# Mutating a minibinder against an Enhygromyxa salina zinc ribbon protein

The binder covers a largely helical surface of its target, a zinc ribbon domain-containing protein from Enhygromyxa salina. That surface includes a long hydrophobic helix, a helix bearing charged and nonpolar side chains, and nearby loops.

Target sequence: MDHACRACGSPSGGTYVCHYCGAATQLMSDPAQERMALDELHGRLASGGESEKILQNAFVPTSTEVLIEAGLRLLPVLEKGVAEDGAAGRMRAIIIKLELTGHDKSATMAAAQLKQALEDYRRSDRVTGYWVMALFFATLAAIGYWIWGD

Starting binder, 83 residues forming two helices: IIIIIIIFLIILDKFQKKLEKKKKSIKREQKQALEDVKDPELYKKLSKKYEKAQKKIDKKIKFIKILQKILKILLKIIIKKEK

Predicted complex (target, then binder):
Amino acid sequence: MDHACRACGSPSGGTYVCHYCGAATQLMSDPAQERMALDELHGRLASGGESEKILQNAFVPTSTEVLIEAGLRLLPVLEKGVAEDGAAGRMRAIIIKLELTGHDKSATMAAAQLKQALEDYRRSDRVTGYWVMALFFATLAAIGYWIWGD
Amino acid sequence: IIIIIIIFLIILDKFQKKLEKKKKSIKREQKQALEDVKDPELYKKLSKKYEKAQKKIDKKIKFIKILQKILKILLKIIIKKEK
């Protein structure tokens, strides 16, 4: 059925991860297959080409233990700032899936660790939003001052 | 004061466009996350979380548009009061 990649149309003959875009070439039935696909994905990321495209198209595992590993292996990529939108989006997807599927203590702790890392990465966006509101209210105050203080 | 208001309108427009871009990114992320999901209940829960995230961004975009409208009205009032 899937002898061509759904995302990019490249032929793919037996790998779990597309040679061109990094998307899954087949549905994975168990955690072992998901782990092999994850290893292939990170091998391609280590090669250093087109990391943004690869991370935007890459599969997100569903098994709890593979999700934890995927998140932990993505941390250095996120911290380096390589493929910013792809890494952040993938980390968020991993966190959401992990919270929905993982109920044990180690899954909960991993989810919390990944959330903290993503929030640290996203801190500048939150600060920008805060500054926009602060500037809006400062502008209103300045207008009031000019009306009354003039 | 008029120049300051105009600068602020430009900043708000830029921020609105950034938020619309983020909404597109979340839609792409949803597709990526749902691709490998076989369990219908997980699919439903995951889809619902992404829909909530999209609604939050829509609320932020609407709020920014309201702020822009308020500043435009304020600018009109200040121009009318000009000596």

Every structure here is a computed model, and every outcome a prediction drawn from such models. Each round mutates the incumbent, the best design so far. Mutated positions always belong to the binder, and the residues they touch to the target.

## Round 1: I1M/Q32N/Y50F

Q: At the binder's tip, Ile1 rests on target Ile143 and Trp146. Gln32 hydrogen-bonds to the Leu55 and Ala58 backbone, and Tyr50 touches Ile96. What does I1M/Q32N/Y50F do?

A: Predicted affinity increases, making this the incumbent. Met1 keeps Ile143, Asn32 bonds to the Gln56 backbone, and Phe50 adds Ala93. Dropping the hydroxyl may suit that nonpolar patch, though no mutation is tested alone.

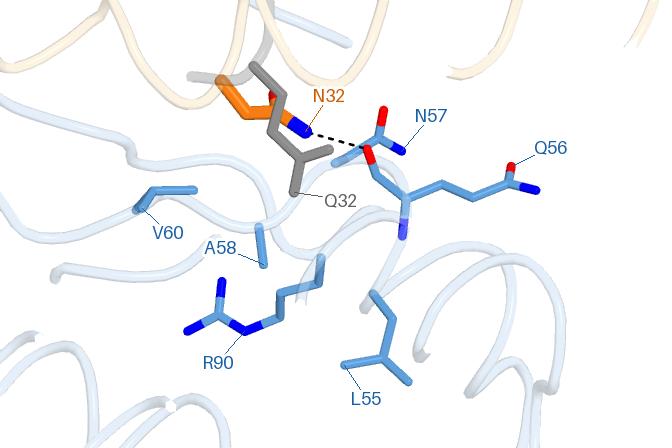
Q32N near target Gln56, Asn57 and Ala58, with the old side chain gray, the new one orange and target residues blue. These views use one predicted model apiece and draw its polar contacts as dashes; the text follows the consensus of the predictions, so the two can differ.

## Round 2: M1F/F15W/N32S

Q: Met1 touches target Ile143, Phe15 has no steady partner, and Asn32 bonds to the Gln56 backbone. How does M1F/F15W/N32S fare?

A: It is predicted to destabilize the complex and is dropped. Phe1 and Trp15 both gain hydrophobic contacts, but Ser32 loses the hydrogen bond, probably because it is too short.

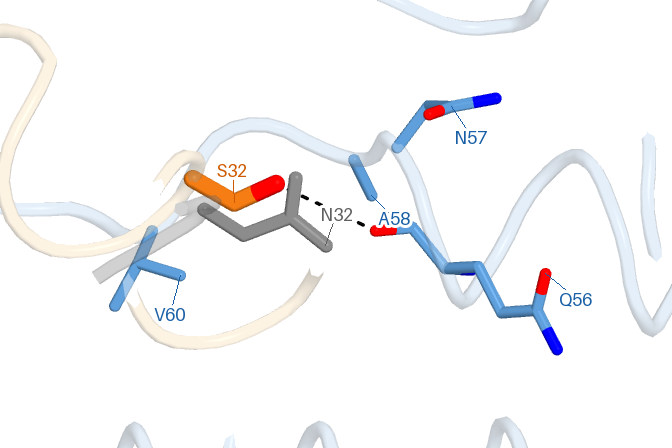
N32S beside target Gln56, Asn57, Ala58 and Val60.

## Round 3: F8L/L12F/A33S

Q: In the first helix, Phe8 lies against target Val132, Leu135 and Phe136, Leu12 lacks a steady contact, and Ala33 forms a backbone hydrogen bond with Lys97. What follows from F8L/L12F/A33S?

A: The trio is predicted to stabilize the complex and is carried forward. Phe12 covers Val132, Met133 and Phe136, Leu8 meets Leu135 and Thr139, and Ser33 keeps the bond. Moving the ring one turn along plausibly fits the hydrophobic helix better.

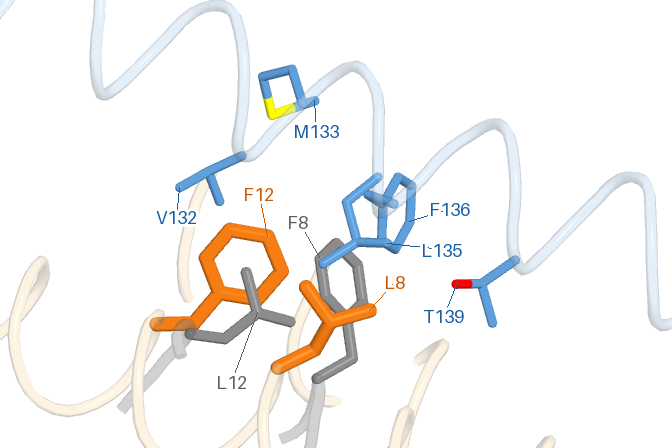
F8L/L12F with target Val132, Met133, Leu135, Phe136 and Thr139.

## Round 4: L71Y/I78E

Q: From the second helix, Leu71 contacts target Phe136 and Ile78 contacts Ile143. What happens with L71Y/I78E?

A: Predicted affinity decreases, so the incumbent stays. Tyr71 shifts to Thr139, Glu78 finds no lasting partner, and binder Phe12 loses Met133 and Phe136. Polar groups seem ill suited to this greasy face.

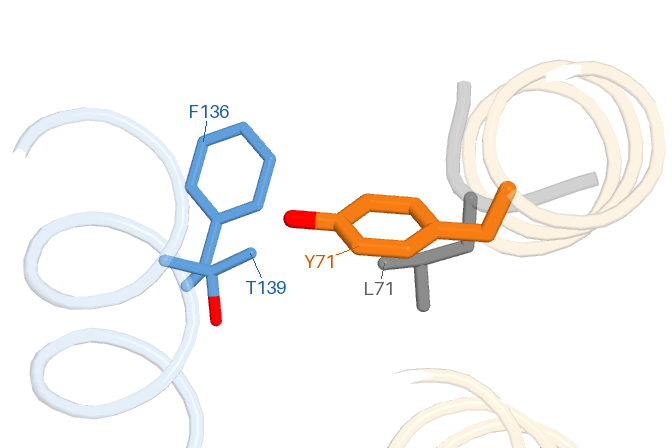
L71Y near target Phe136 and Thr139.

## Round 5: S33E/E35V/K49W

Q: Ser33 bonds to target Lys97, Glu35 grazes Leu27, and Lys49 lies along Ile96 and Leu100. What is the effect of S33E/E35V/K49W?

A: Predicted affinity falls sharply, and the variant is discarded. The model gives no reliable placement, so contacts cannot explain why. Crowding by Glu33 or Trp49 is one possibility.

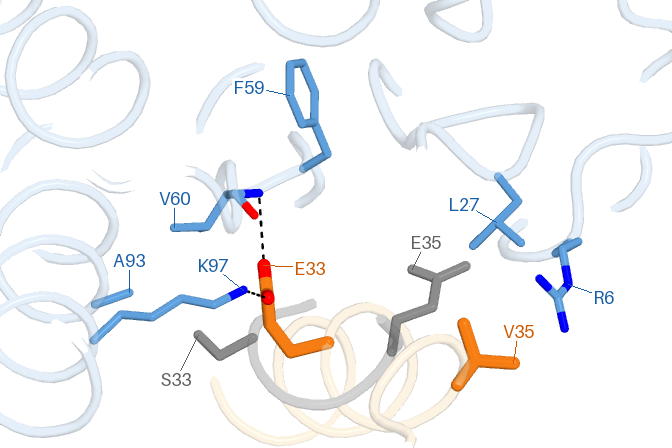
S33E/E35V with target Leu27, Val60, Ala93 and Lys97.

## Round 6: F15L/E29W/E35L

Q: Phe15 now touches target Val132, Glu29 forms a salt bridge with Arg92, and Glu35 skims Leu27. How does F15L/E29W/E35L compare?

A: It is predicted to destabilize the complex and is set aside. Trp29 spreads across Leu55, Gln56 and the Gly86 to Ala93 stretch, and Leu35 meets Leu27. These gains apparently cannot repay losing the salt bridge and the Val132 contact.

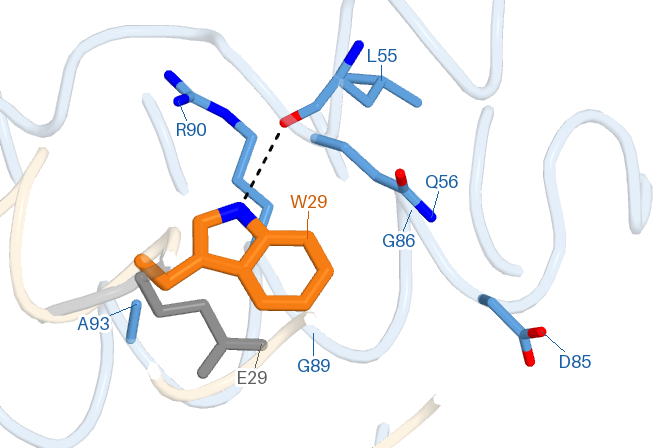
E29W among target Leu55, Gln56, Gly89, Arg90 and Ala93.

## Round 7: K22D/A53L

Q: Lys22 sits near target Arg92 and Arg122, while Ala53 makes no steady contact. What does K22D/A53L bring?

A: Predicted affinity increases, and both mutations join the incumbent. Asp22 forms a salt bridge with Arg92, whereas Leu53 only brushes Arg92 and Ile96. Turning repulsion into attraction is the likelier cause, although the two are not separated.

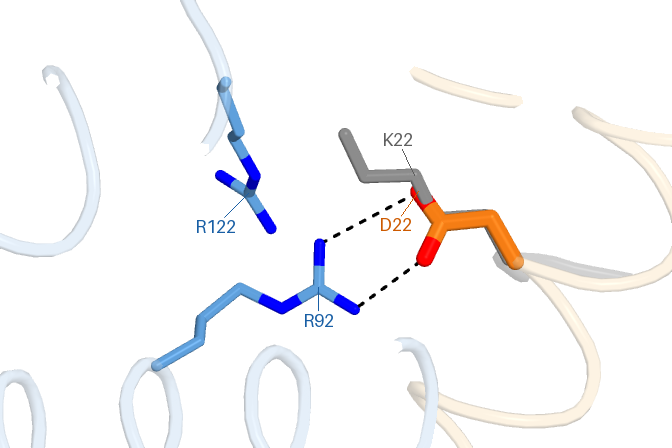
K22D near target Arg92 and Arg122.

## Round 8: I26Y/S33Y

Q: Ile26 leans on target Arg92, and Ser33 has its backbone bond to Lys97. What comes of I26Y/S33Y?

A: The pair is predicted to destabilize the complex severely and is rejected. No dependable binding arrangement emerges. Position 33 may lack room for a ring, but Tyr26 could also be responsible.

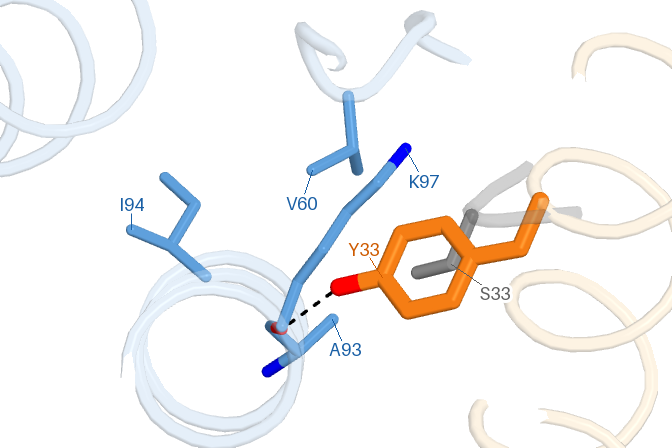
S33Y with target Val60, Ala93, Ile94 and Lys97.

## Round 9: I11E/I26L/K31R

Q: Ile11 touches target Val132, Ile26 touches Arg92, and Lys31 has no regular partner. How does I11E/I26L/K31R perform?

A: Predicted affinity is essentially unchanged, and the incumbent remains. Glu11 and Leu26 keep the same partners. Arg31 hydrogen-bonds to Asn57 but approaches the positive Arg6, effects that may cancel.

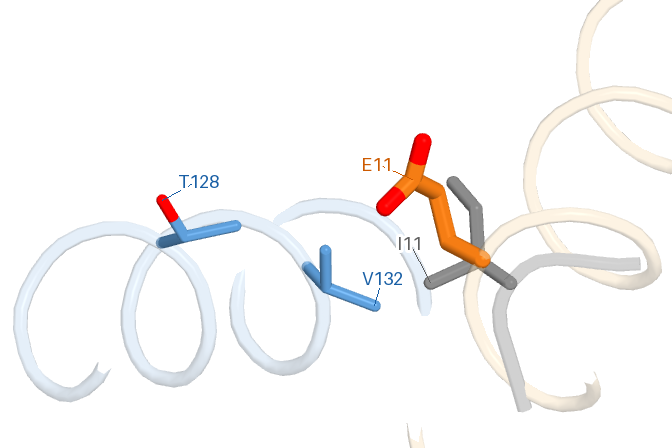
I11E beside target Thr128 and Val132.

## Round 10: I11E/K31R/L67A

Q: Ile11 again starts on target Val132 and Lys31 without a partner, while Leu67 contacts Met133 and Phe136. What about I11E/K31R/L67A?

A: Predicted affinity holds level, so nothing is adopted. Glu11 keeps Val132, Arg31 bonds to Asn57, and Ala67 retains only Phe136. New contacts from binder Ile4, Leu8 and Phe15 may offset the smaller side chain.

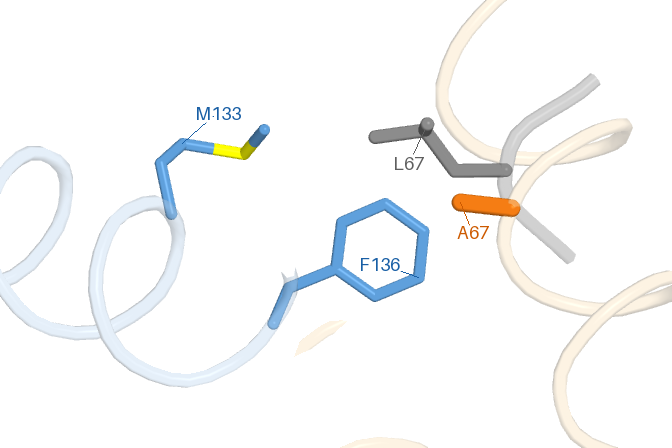
L67A next to target Met133 and Phe136.

## Round 11: S33W/L46D

Q: Ser33 bonds to target Lys97, and Leu46 nestles against Lys97 and Leu100. Where does S33W/L46D lead?

A: Predicted affinity drops steeply, and the incumbent stands. The binder cannot be placed with confidence. Every larger residue tried at 33 has accompanied such a result, suggesting a tight space, though a charge against Leu100 could also be costly.

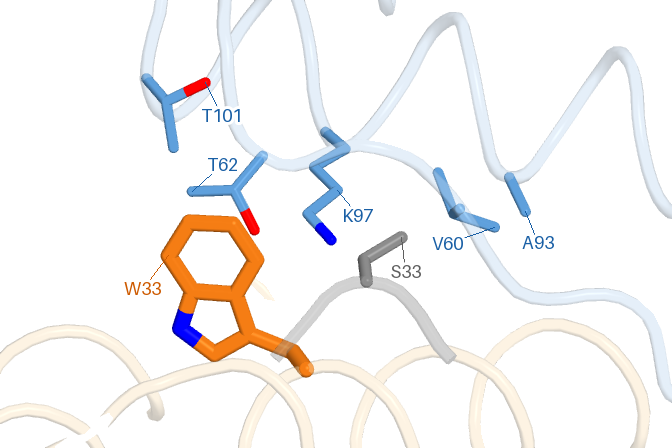
S33W with target Val60, Thr62, Ala93, Lys97 and Thr101.

## Round 12: I4S/E29A/D36L

Q: Ile4 grazes target Leu135 and Thr139, and Glu29 pairs with Arg92. Asp36, in the binder's loop, bonds to Thr62 and pairs with Lys97, despite the nearby negative Glu34. What does I4S/E29A/D36L change?

A: It is predicted to destabilize the complex greatly and is not kept. Ser4 bonds to Thr139, Ala29 makes only faint contact, and Leu36 moves to Leu27 and Phe59. Both salt bridges vanish, along with the Thr62 bond and binder Asn32's backbone bond to Val60, which probably explains the loss.

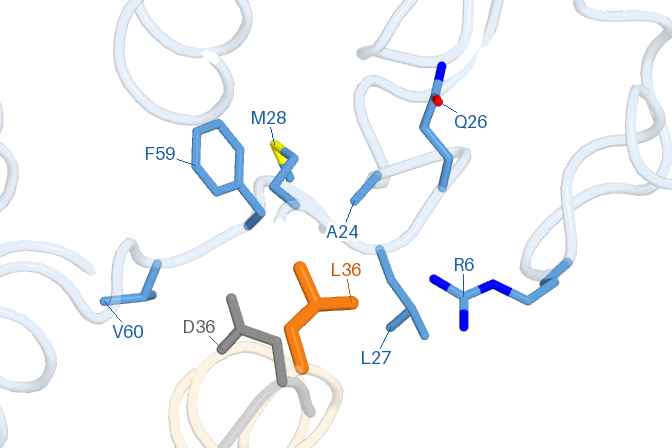
D36L near target Leu27, Met28, Phe59 and Val60.

## Round 13: M1N/F12W/F50L

Q: Met1 now contacts target Ile143 and Trp146, Phe12 covers Val132, Met133 and Phe136, and Phe50 covers Ala93 and Ile96. How does M1N/F12W/F50L turn out?

A: Predicted affinity decreases, leaving the incumbent in place. Trp12 trades Met133 for Leu135 and bonds to Thr139, but Asn1 loses its partners and Leu50 hardly reaches Ile96. Thinner hydrophobic packing at those two sites is a plausible cause.

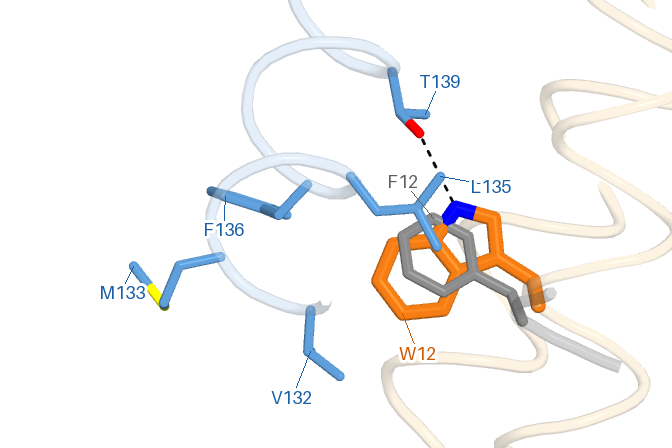
F12W with target Val132, Met133, Leu135, Phe136 and Thr139.

## Round 14: L8M/F15Y/L74V

Q: Leu8 meets target Leu135 and Thr139, Phe15 meets Val132, and Leu74 meets Ile143. What results from L8M/F15Y/L74V?

A: The set is predicted to destabilize the complex and is dropped. Met8 adds Phe136, but Tyr15 leaves Val132 and Val74 only skims Ile143. Binder Phe12 and Ile78 also lose contacts, so the cost may be spread along the target helix.

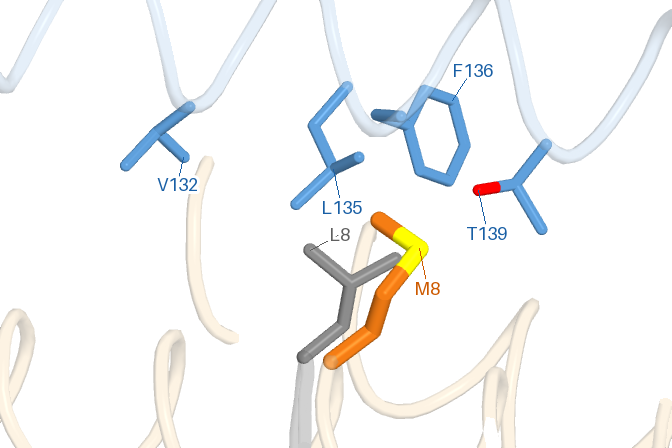
L8M against target Leu135, Phe136 and Thr139.

## Round 15: I7F/I77L

Q: Ile7 has no steady partner, and Ile77 just brushes target Ile147. What does I7F/I77L do?

A: The complex is predicted to be about as stable as before, and the incumbent is retained. Phe7 reaches Leu135, while Leu77 has no lasting contact. Both positions appear peripheral.

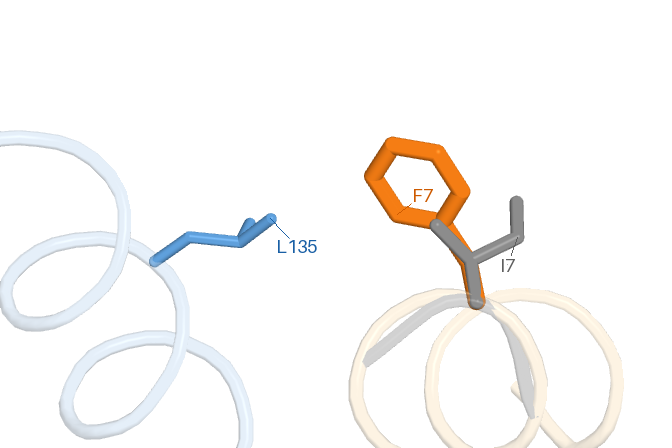
I7F beside target Leu135.

## Round 16: R28Y/L74A

Q: Arg28 lies against target Gln56, and Leu74 against Ile143. How does R28Y/L74A fare?

A: Predicted affinity stays about the same, and neither mutation is kept. Tyr28 still touches Gln56. Ala74 nearly loses Ile143, but binder Ile70 gains Phe136 and Leu140, perhaps compensating. Shortening position 74 therefore seems unlikely to explain round 14 by itself.

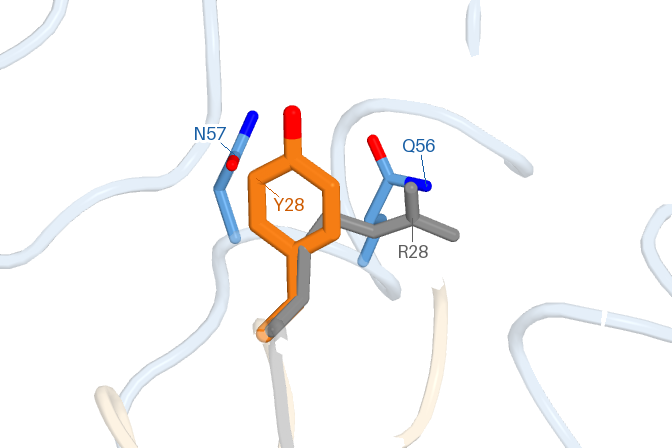
R28Y near target Gln56 and Asn57.

## The resulting design

The best design comes from round 7 and carries I1M/F8L/L12F/K22D/Q32N/A33S/Y50F/A53L. Its predicted affinity is far higher than the starting binder's, and its interface is modelled with confidence.

Final binder: MIIIIIILLIIFDKFQKKLEKDKKSIKREQKNSLEDVKDPELYKKLSKKFEKLQKKIDKKIKFIKILQKILKILLKIIIKKEK

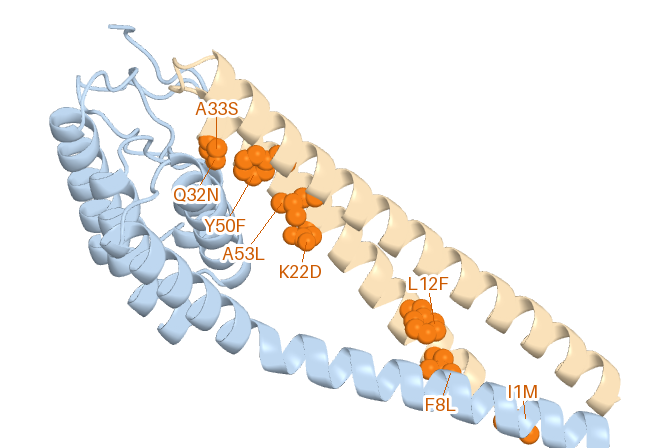
The whole final complex, with the target pale blue, the binder pale orange and side chains that differ from the start as orange spheres.

## What this target wants

Mutations always came in groups, so preferences at single positions are inferences.

Along the target helix from Val132 to Trp146, the predictions favor nonpolar binder residues: Met1, Leu8, Phe12, Phe15, Leu71 and Ile78. Binder Leu46 and Phe50 similarly cover the patch around target Ala93, Ile96 and Leu100. Binder positions 7, 11, 28, 31, 67, 74 and 77 look more forgiving.

In the polar region, they favor acids at binder positions 22 and 29, facing target Arg92, and at 36, facing target Lys97. They also favor asparagine at binder position 32, bonding to the target backbone around Gln56 and Ala58, and a small residue such as serine or alanine at 33.

The predictions argue against bulk at binder position 33, a positive charge at 22, and polar replacements at 1, 46, 71 or 78. They also disfavor giving up salt bridges for extra packing, since touching more of the target does not reliably raise predicted affinity.